User: A glutamate sits among the leucines of a helix in my target, ribonuclease H from Leotiomycetes. What suits a nanobody at this site?

Target: MVFVMRIYVDGGCRGNGKPGSIGAASAVFKYRAGRKRAWTTDLPESPLPTNQRAEITAIILALEQALLKYGRIQSNPRQGIPRLDVKIYSDSKYAIGCMTEWISKWRDNGWKNAAGKPVANRDLIMMASGLDG

Starting nanobody: QVQLQESGGGLVQPGGSLRLSCAASGFTISTNNMYWVRQAPEKGLEWVSTIASFLGNTYYADSVKGRFTVSRDNAKNTLYLQMNSLKPEDAAQYYCAKISMRGFRIEGYYRGQGTQVTVSS

Predicted structure:
């Protein structure tokens, strides 16, 4: 049996990396029959919120809530571990690129960009990678 | 490689307390959701508690809320579960866990050998 969770994420930031910026992230679980459940979180004031950081935070929030829901749907130990597909829908090309195209390379190269410097937003991308690792 | 080692279990009377520890290696607990789960005889795994990587938010099953506290020491790469006001129904093998996921598909838990908690009068 494969469970599928469909989660729509969004993140935004007022002030985008400037002092006093305010960031927030949301994850909306969409169920059959049009039922929805939403979760939100604020970004911490430090490191300074940006749009990109809010977008990654929304993915983290989605994964955390999916894993919490998965943990509550424990199967009988005789059945083995149920499979769960988490489908995250984001309109952020940056966030999608981080999590689908570049993350395995970064895991292998020590989280360095082409210039040999730490990947931008490495702290958050590593958290999302740990949830998907 | 991922390794988890639980400790701190034992025999305790109802109403007593225990503190479980989980030493982690092969990954960094601060960038992971960390879980406590338990298994009583003839029962499936029961989720107990989670400490999330982002902001350190904590979550508890209704059956333990108010009695158990999950925490971590990132410098020691160690997860803890403080269990107070223990009841006979809390008796179980306790495991710390990290969920294995690849490509947003959950593959299962990494967990240690567990530590036994026995509650008897």
């Amino acid at each position: 049996m494969v469970f599928v969770m469909r989660i729509y994420v969004d993140g935004g930031c007022r002030g985008n990396g400037k002092p006093g910026s305010i960031g927030a992230a949301s994850a909306v679980f969409k169920y059959r029959a049009g039922r929805k459940r939403a979760w939100t979180t604020d970004l911490p004031e430090s490191p300074l919120p940006t749009n990109q950081r809010a977008e990654i935070t929304a993915i983290i929030l989605a994964l955390e809530q999916a894993l919490l829901k998965y943990g509550r749907i424990q199967s009988n130990p005789r059945q083995g571990i149920p499979r769960l597909d988490v489908k995250i829908y984001s309109d952020s090309k940056y966030a999608i690129g981080c999590m689908t195209e570049w993350i395995s390379k970064w895991r292998d190269n020590g989280w360095k960009n082409a210039a040999g410097k730490p990947v931008a937003n490495r702290d958050l991308i590593m958290m999302a990678s740990g949830l998907d690792g | 490689q991922v390794q988890l080692q639980e400790s701190g279990g034992g025999l305790v009377q109802p109403g007593g307390s225990l503190r479980l520890s989980c030493a982690a290696s092969g990954f960094t607990i601060s960038t992971n959701n960390m879980y406590w789960v338990r298994q009583a005889p003839e029962k499936g795994l029961e989720w107990v508690s989670t400490i999330a990587s982002f902001l350190g938010n904590t979550y508890y099953a209704d059956s333990v809320k108010g009695r158990f506290t999950v925490s971590r020491d990132n410098a020691k790469n160690t997860l803890y579960l403080q269990m107070n006001s223990l009841k006979p129904e809390d008796a179980a093998q306790y495991y710390c866990a990290k969920i294995s996921m690849r490509g947003f598909r959950i593959e299962g838990y990494y967990r240690g050998q567990g530590t036994q908690v026995t509650v008897s009068s």

Model: Every structure and binding outcome here comes from computation, not experiment. Numbering is sequential along each chain, with no antibody scheme, and all changes are in the binder.

User: Would N33I/M101Y strengthen binding?

Model: Yes, predicted binding strengthens, and this becomes the working design. In CDR1, I33 trades target L131 for L67. In CDR3, Y101 still lies against target L63 and L67, but replaces a backbone bond to G133 with a hydrogen bond to M127's backbone. Either change could be responsible.

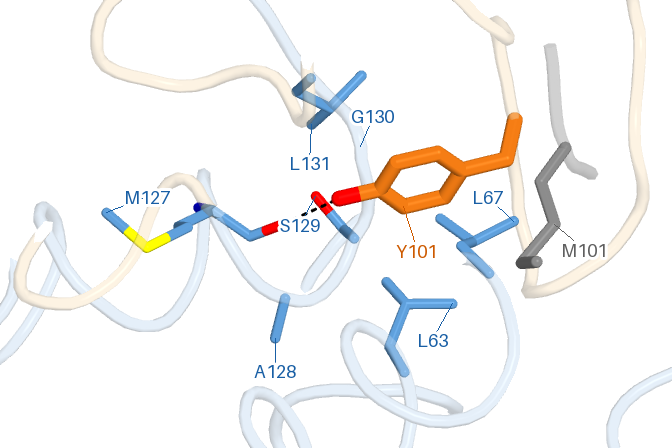
M101Y, old side chain gray and new orange, with target residues including L63, L67 and M127 in blue. Only one of the repeated predictions is pictured each time, with dashes for its possible hydrogen bonds; the discussion ignores those that don't recur across predictions.

User: Does S53M/E107S make it stick better?

Model: Yes, modelled binding improves, and both changes carry forward. In CDR2, M53 gives up serine's hydrogen bonds to target E64 and nestles among I60, L63, E64 and M127. Binder position 107 has no lasting contact before or after, so added hydrophobic packing is the likelier cause.

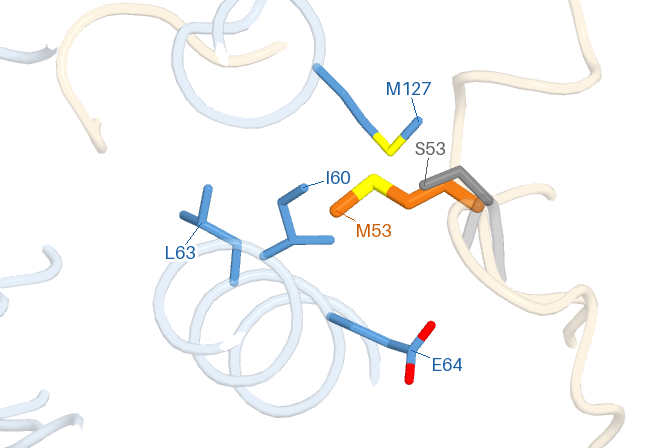
S53M with target I60, L63, E64 and M127.

User: Does A52D/F104G leave binding intact?

Model: No, predicted binding falls sharply. G104 keeps the backbone bond to target V86 but vacates the hydrophobic pocket formed by I59, L63, V86, I88 and M99. D52 also brings a negative charge beside target E64. Both plausibly hurt.

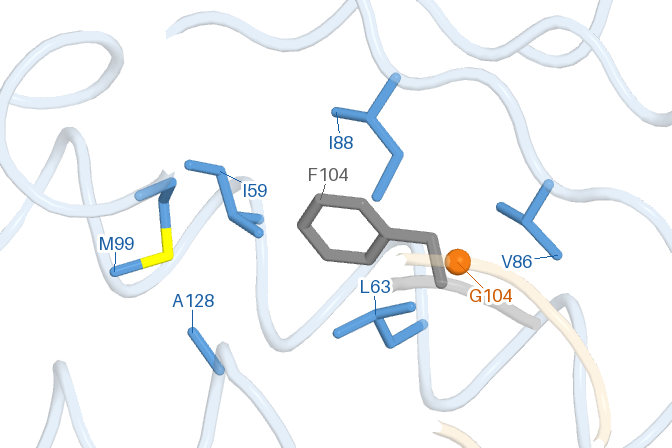
F104G with target I59, L63, V86, I88 and M99.

User: Does Y35L/T50W weaken the binder?

Model: Yes, it is predicted to be far weaker. L35 loses tyrosine's hydrogen bond to the target's L67 backbone and its contact with G71. W50 meets only target L68, as threonine does, and binder F104 loses its backbone bond to target V86.

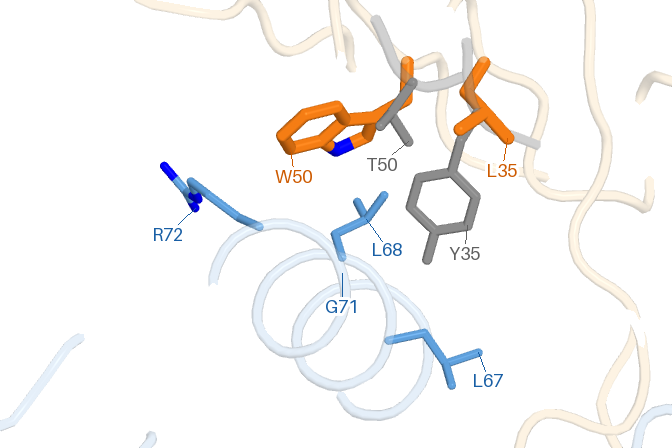
Y35L/T50W with target L67, L68, G71 and R72.

User: Would binding get stronger with I33P/F104G?

Model: No, computed binding weakens greatly. P33 only grazes target L67, whereas isoleucine rests on L67 and L68, and G104 again empties the pocket. Both trials removing this ring fare very badly, which implicates it without isolating it.

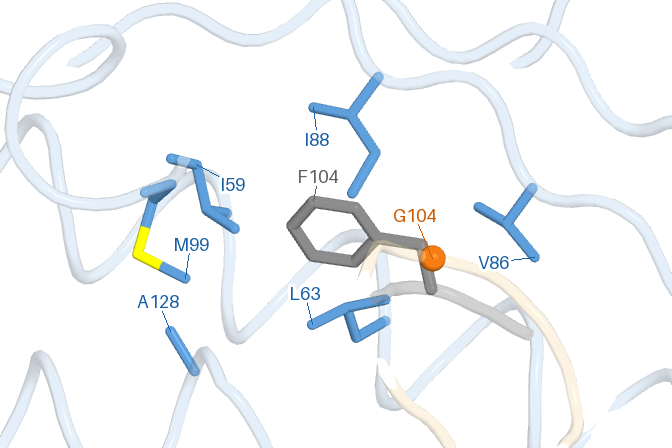
F104G amid target I59, L63, V86, I88 and M99.

User: Does F54D/Y109F improve its hold?

Model: No, the predicted hold is much worse. F54 covers target P44, L124 and M127, while D54 reaches only M127, and a carboxylate probably suits that greasy patch poorly. F109 moves from target Q74 to I81.

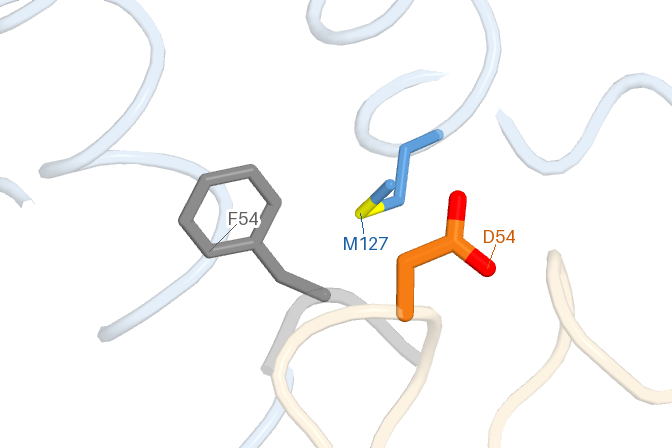
F54D by target M127, with the old binder laid onto the new pose.

User: Does binding survive F27N/Y101W?

Model: Yes, it is essentially untouched in the prediction, so the working design stays. W101 loses target L63 but keeps L67 and hydrogen-bonds to A128's backbone, suggesting that its indole can stand in for tyrosine. N27 leaves target G133 and only brushes D132.

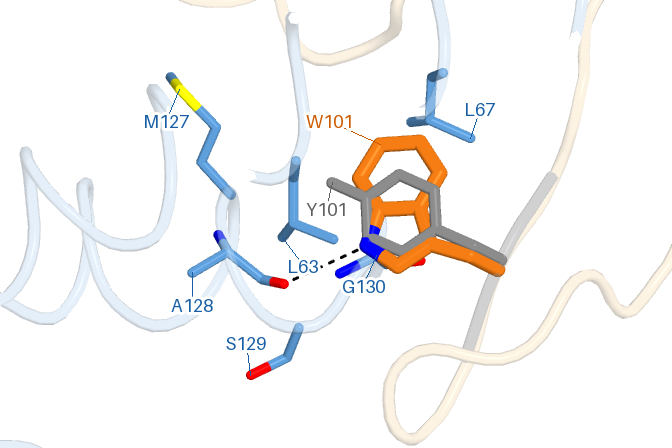
Y101W with target L63, L67, M127 and A128.

User: Is the binder weaker with N32Y/Y101F?

Model: Yes, it is predicted to be weaker. F101 keeps the ring's packing but lacks the hydroxyl that bonds to the target's M127 backbone. Y32 adds hydrogen bonds to the backbone of target L131 and D132, yet the pair still loses, perhaps through that missing hydroxyl.

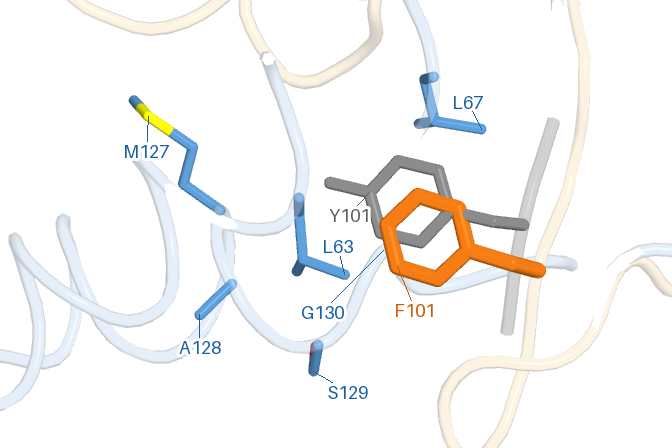
Y101F with target L63, L67, M127 and G130.

User: Would F54V/F104M bind more strongly?

Model: No, expected binding weakens. V54 touches target I60 in place of P44, L124 and M127. M104 reaches only L63 and I88 in the target's pocket and loses the backbone bond to V86. Being hydrophobic seems insufficient for at least one of these positions.

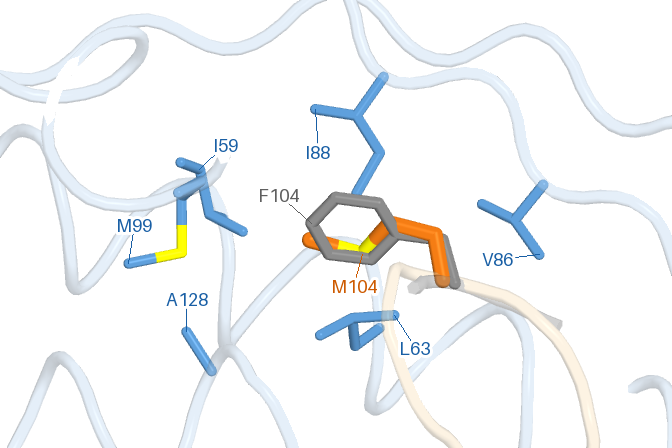
F104M with target I59, L63, V86, I88 and M99.

User: Does T31R/F54K help it stick?

Model: No, modelled binding worsens. K54 forms a salt bridge with target D123, but approaches the positive R53 and abandons P44 and L124. R31 loses threonine's hydrogen bond to target D132 and merely skims the surface.

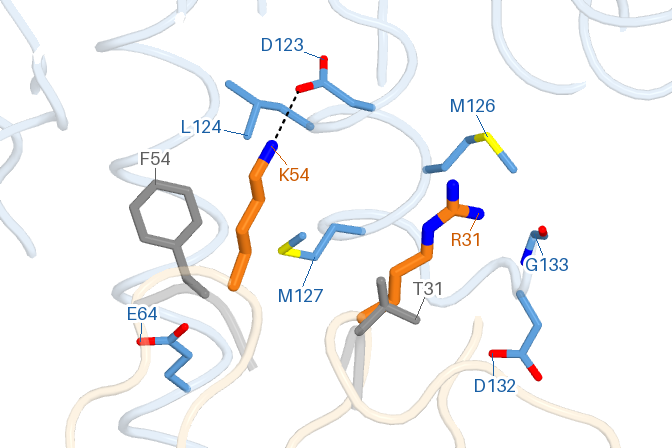
T31R/F54K with target D123, L124, M127 and D132.

User: Does A52Y/Y101F preserve binding?

Model: No, it impairs predicted binding. Y52 gains contact with target L68 and a hydrogen bond to Q65, but binder I33 and M53 lose some packing, possibly through crowding. F101 again cannot bond to the target's M127 backbone.

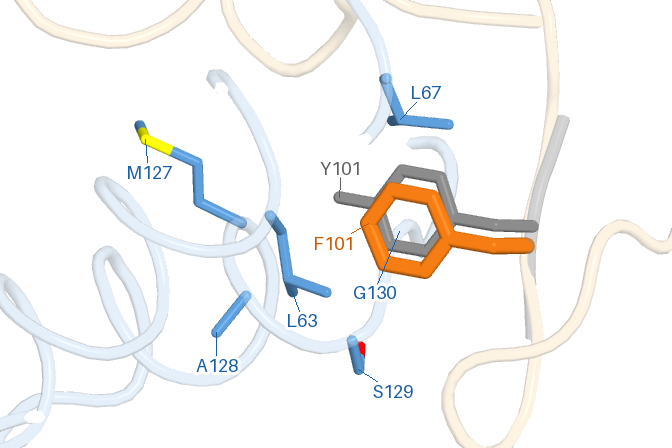
Y101F among target L63, L67, M127 and A128.

User: Does T31N/R105E weaken binding?

Model: No, computed binding is about unchanged, and neither change is kept. N31 preserves the hydrogen bond to target D132 but loses packing against M127. E105 turns a like-charge encounter with target R83 into a salt bridge. The effects may cancel, or both may be small.

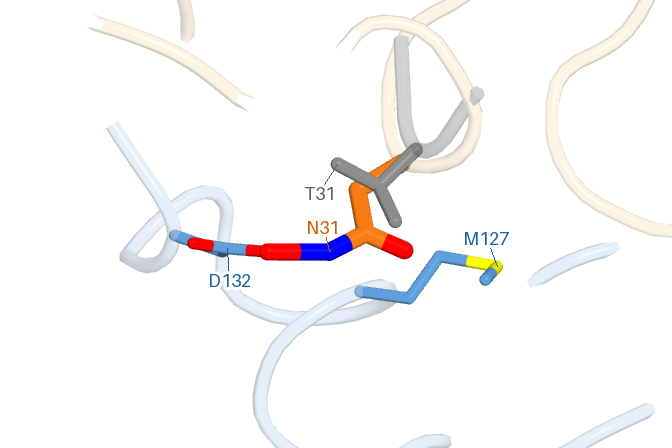
T31N with target M127 and D132.

User: Would N32S/I33V tighten binding?

Model: No, predicted binding stays about level, and the working design stands. N32 has only a glancing contact with target D132 to lose. V33 remains on target L67 while exchanging L68 for E64, so a smaller branched side chain appears tolerable.

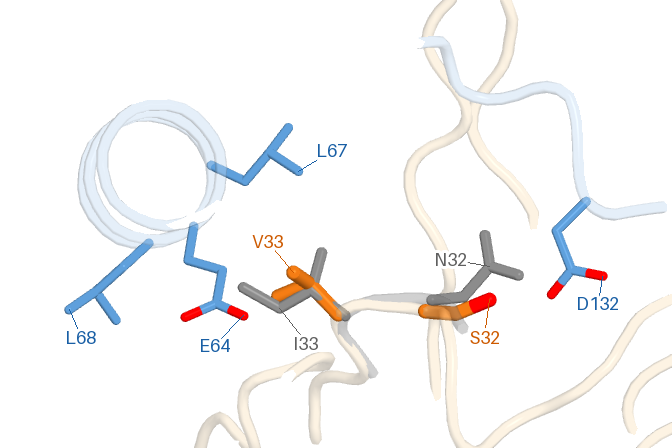
N32S/I33V with target E64, L67, L68 and D132.

User: Does A52E/Y101M give a better grip?

Model: No, modelled binding is worse, and the pose shifts. E52 sets an acid against target E64. M101 regains the backbone bond to target G133 but loses tyrosine's contacts with M127, S129 and G130. Repulsion and the missing ring may both contribute.

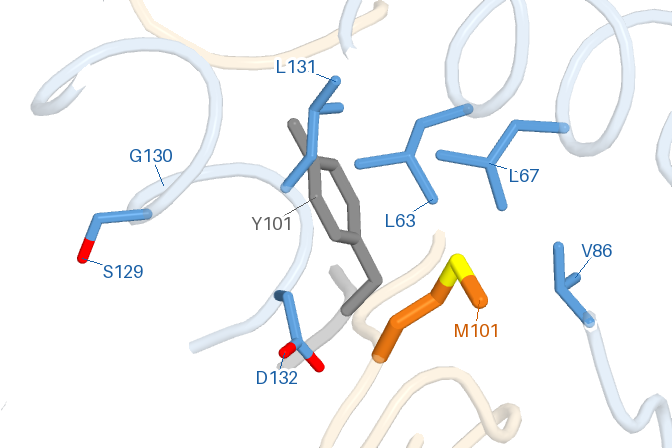
Y101M with target L63, L67, V86, S129 and G130.

User: Does A52G/Y109N leave binding intact?

Model: Yes, and predicted binding improves, making this the working design. G52 and N109 scarcely reach target E64 and Q74, respectively, where their predecessors make contact. However, the backbones of binder M53 and F54 gain hydrogen bonds to target E64. Glycine may let the loop settle, but those bonds also appear in losing trials, so the contacts do not fully explain the gain.

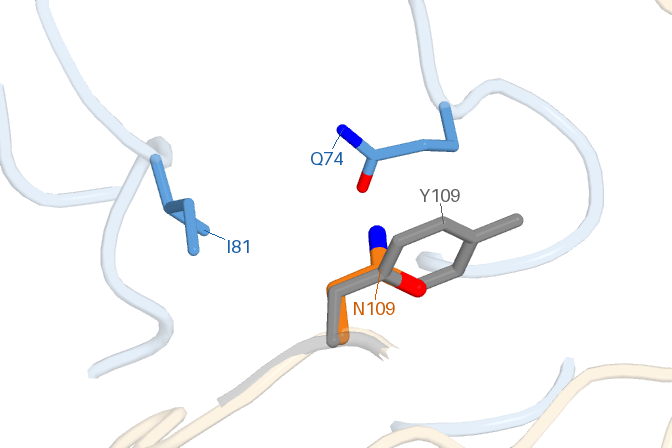
Y109N with target Q74 and I81.

User: Does F27N/I106L make it a weaker binder?

Model: Yes, predicted binding weakens. L106 keeps target Y70 but loses L84, and N27 again leaves target G133. Since F27N also appears in a neutral trial, leucine's different branching is the likelier cause.

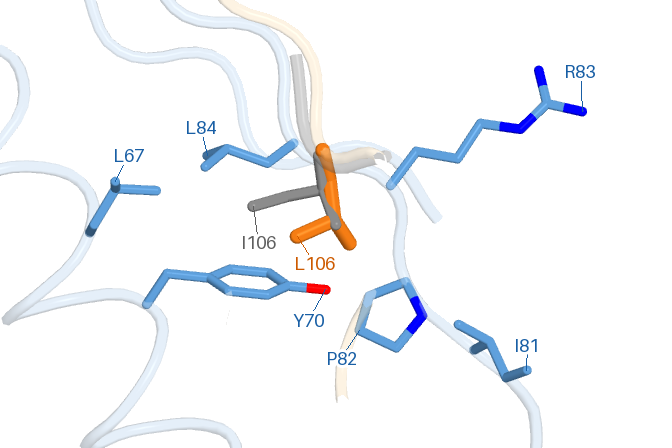
I106L with target L67, Y70 and L84.

User: Which design comes out best, and what does this target want?

Model: The best carries N33I/A52G/S53M/M101Y/E107S/Y109N. It is predicted to bind far better than the start, with moderate confidence in the modelled interface.

Final nanobody: QVQLQESGGGLVQPGGSLRLSCAASGFTISTNIMYWVRQAPEKGLEWVSTIGMFLGNTYYADSVKGRFTVSRDNAKNTLYLQMNSLKPEDAAQYYCAKISYRGFRISGNYRGQGTQVTVSS

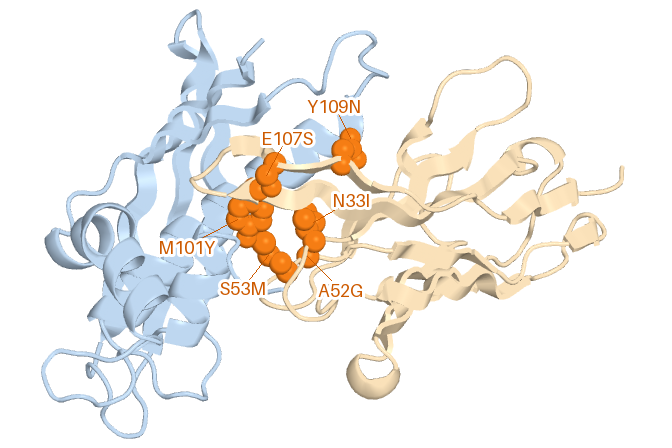
The whole final complex, target pale blue and binder pale orange, with side chains that differ from the start as orange spheres.

The predictions favor hydrophobic coverage of the target helix from I59 to Y70, secured by hydrogen bonds to the target's backbone. In CDR3, that means F104 in the pocket, I106 against target Y70 and L84, and an aromatic hydrogen-bond donor at 101, either tyrosine or tryptophan. In CDR2, they favor a tiny residue at 52, methionine at 53 and phenylalanine at 54. In CDR1, they favor isoleucine or valine at 33, with Y35 retained.

They disfavor acids or bulk at binder position 52 beside target E64, charges at 54, loss of the ring at 54 or 104, and Y35L combined with T50W. New salt bridges bring no net gain in these trials. Because every trial pairs two changes, each single-position preference remains an inference.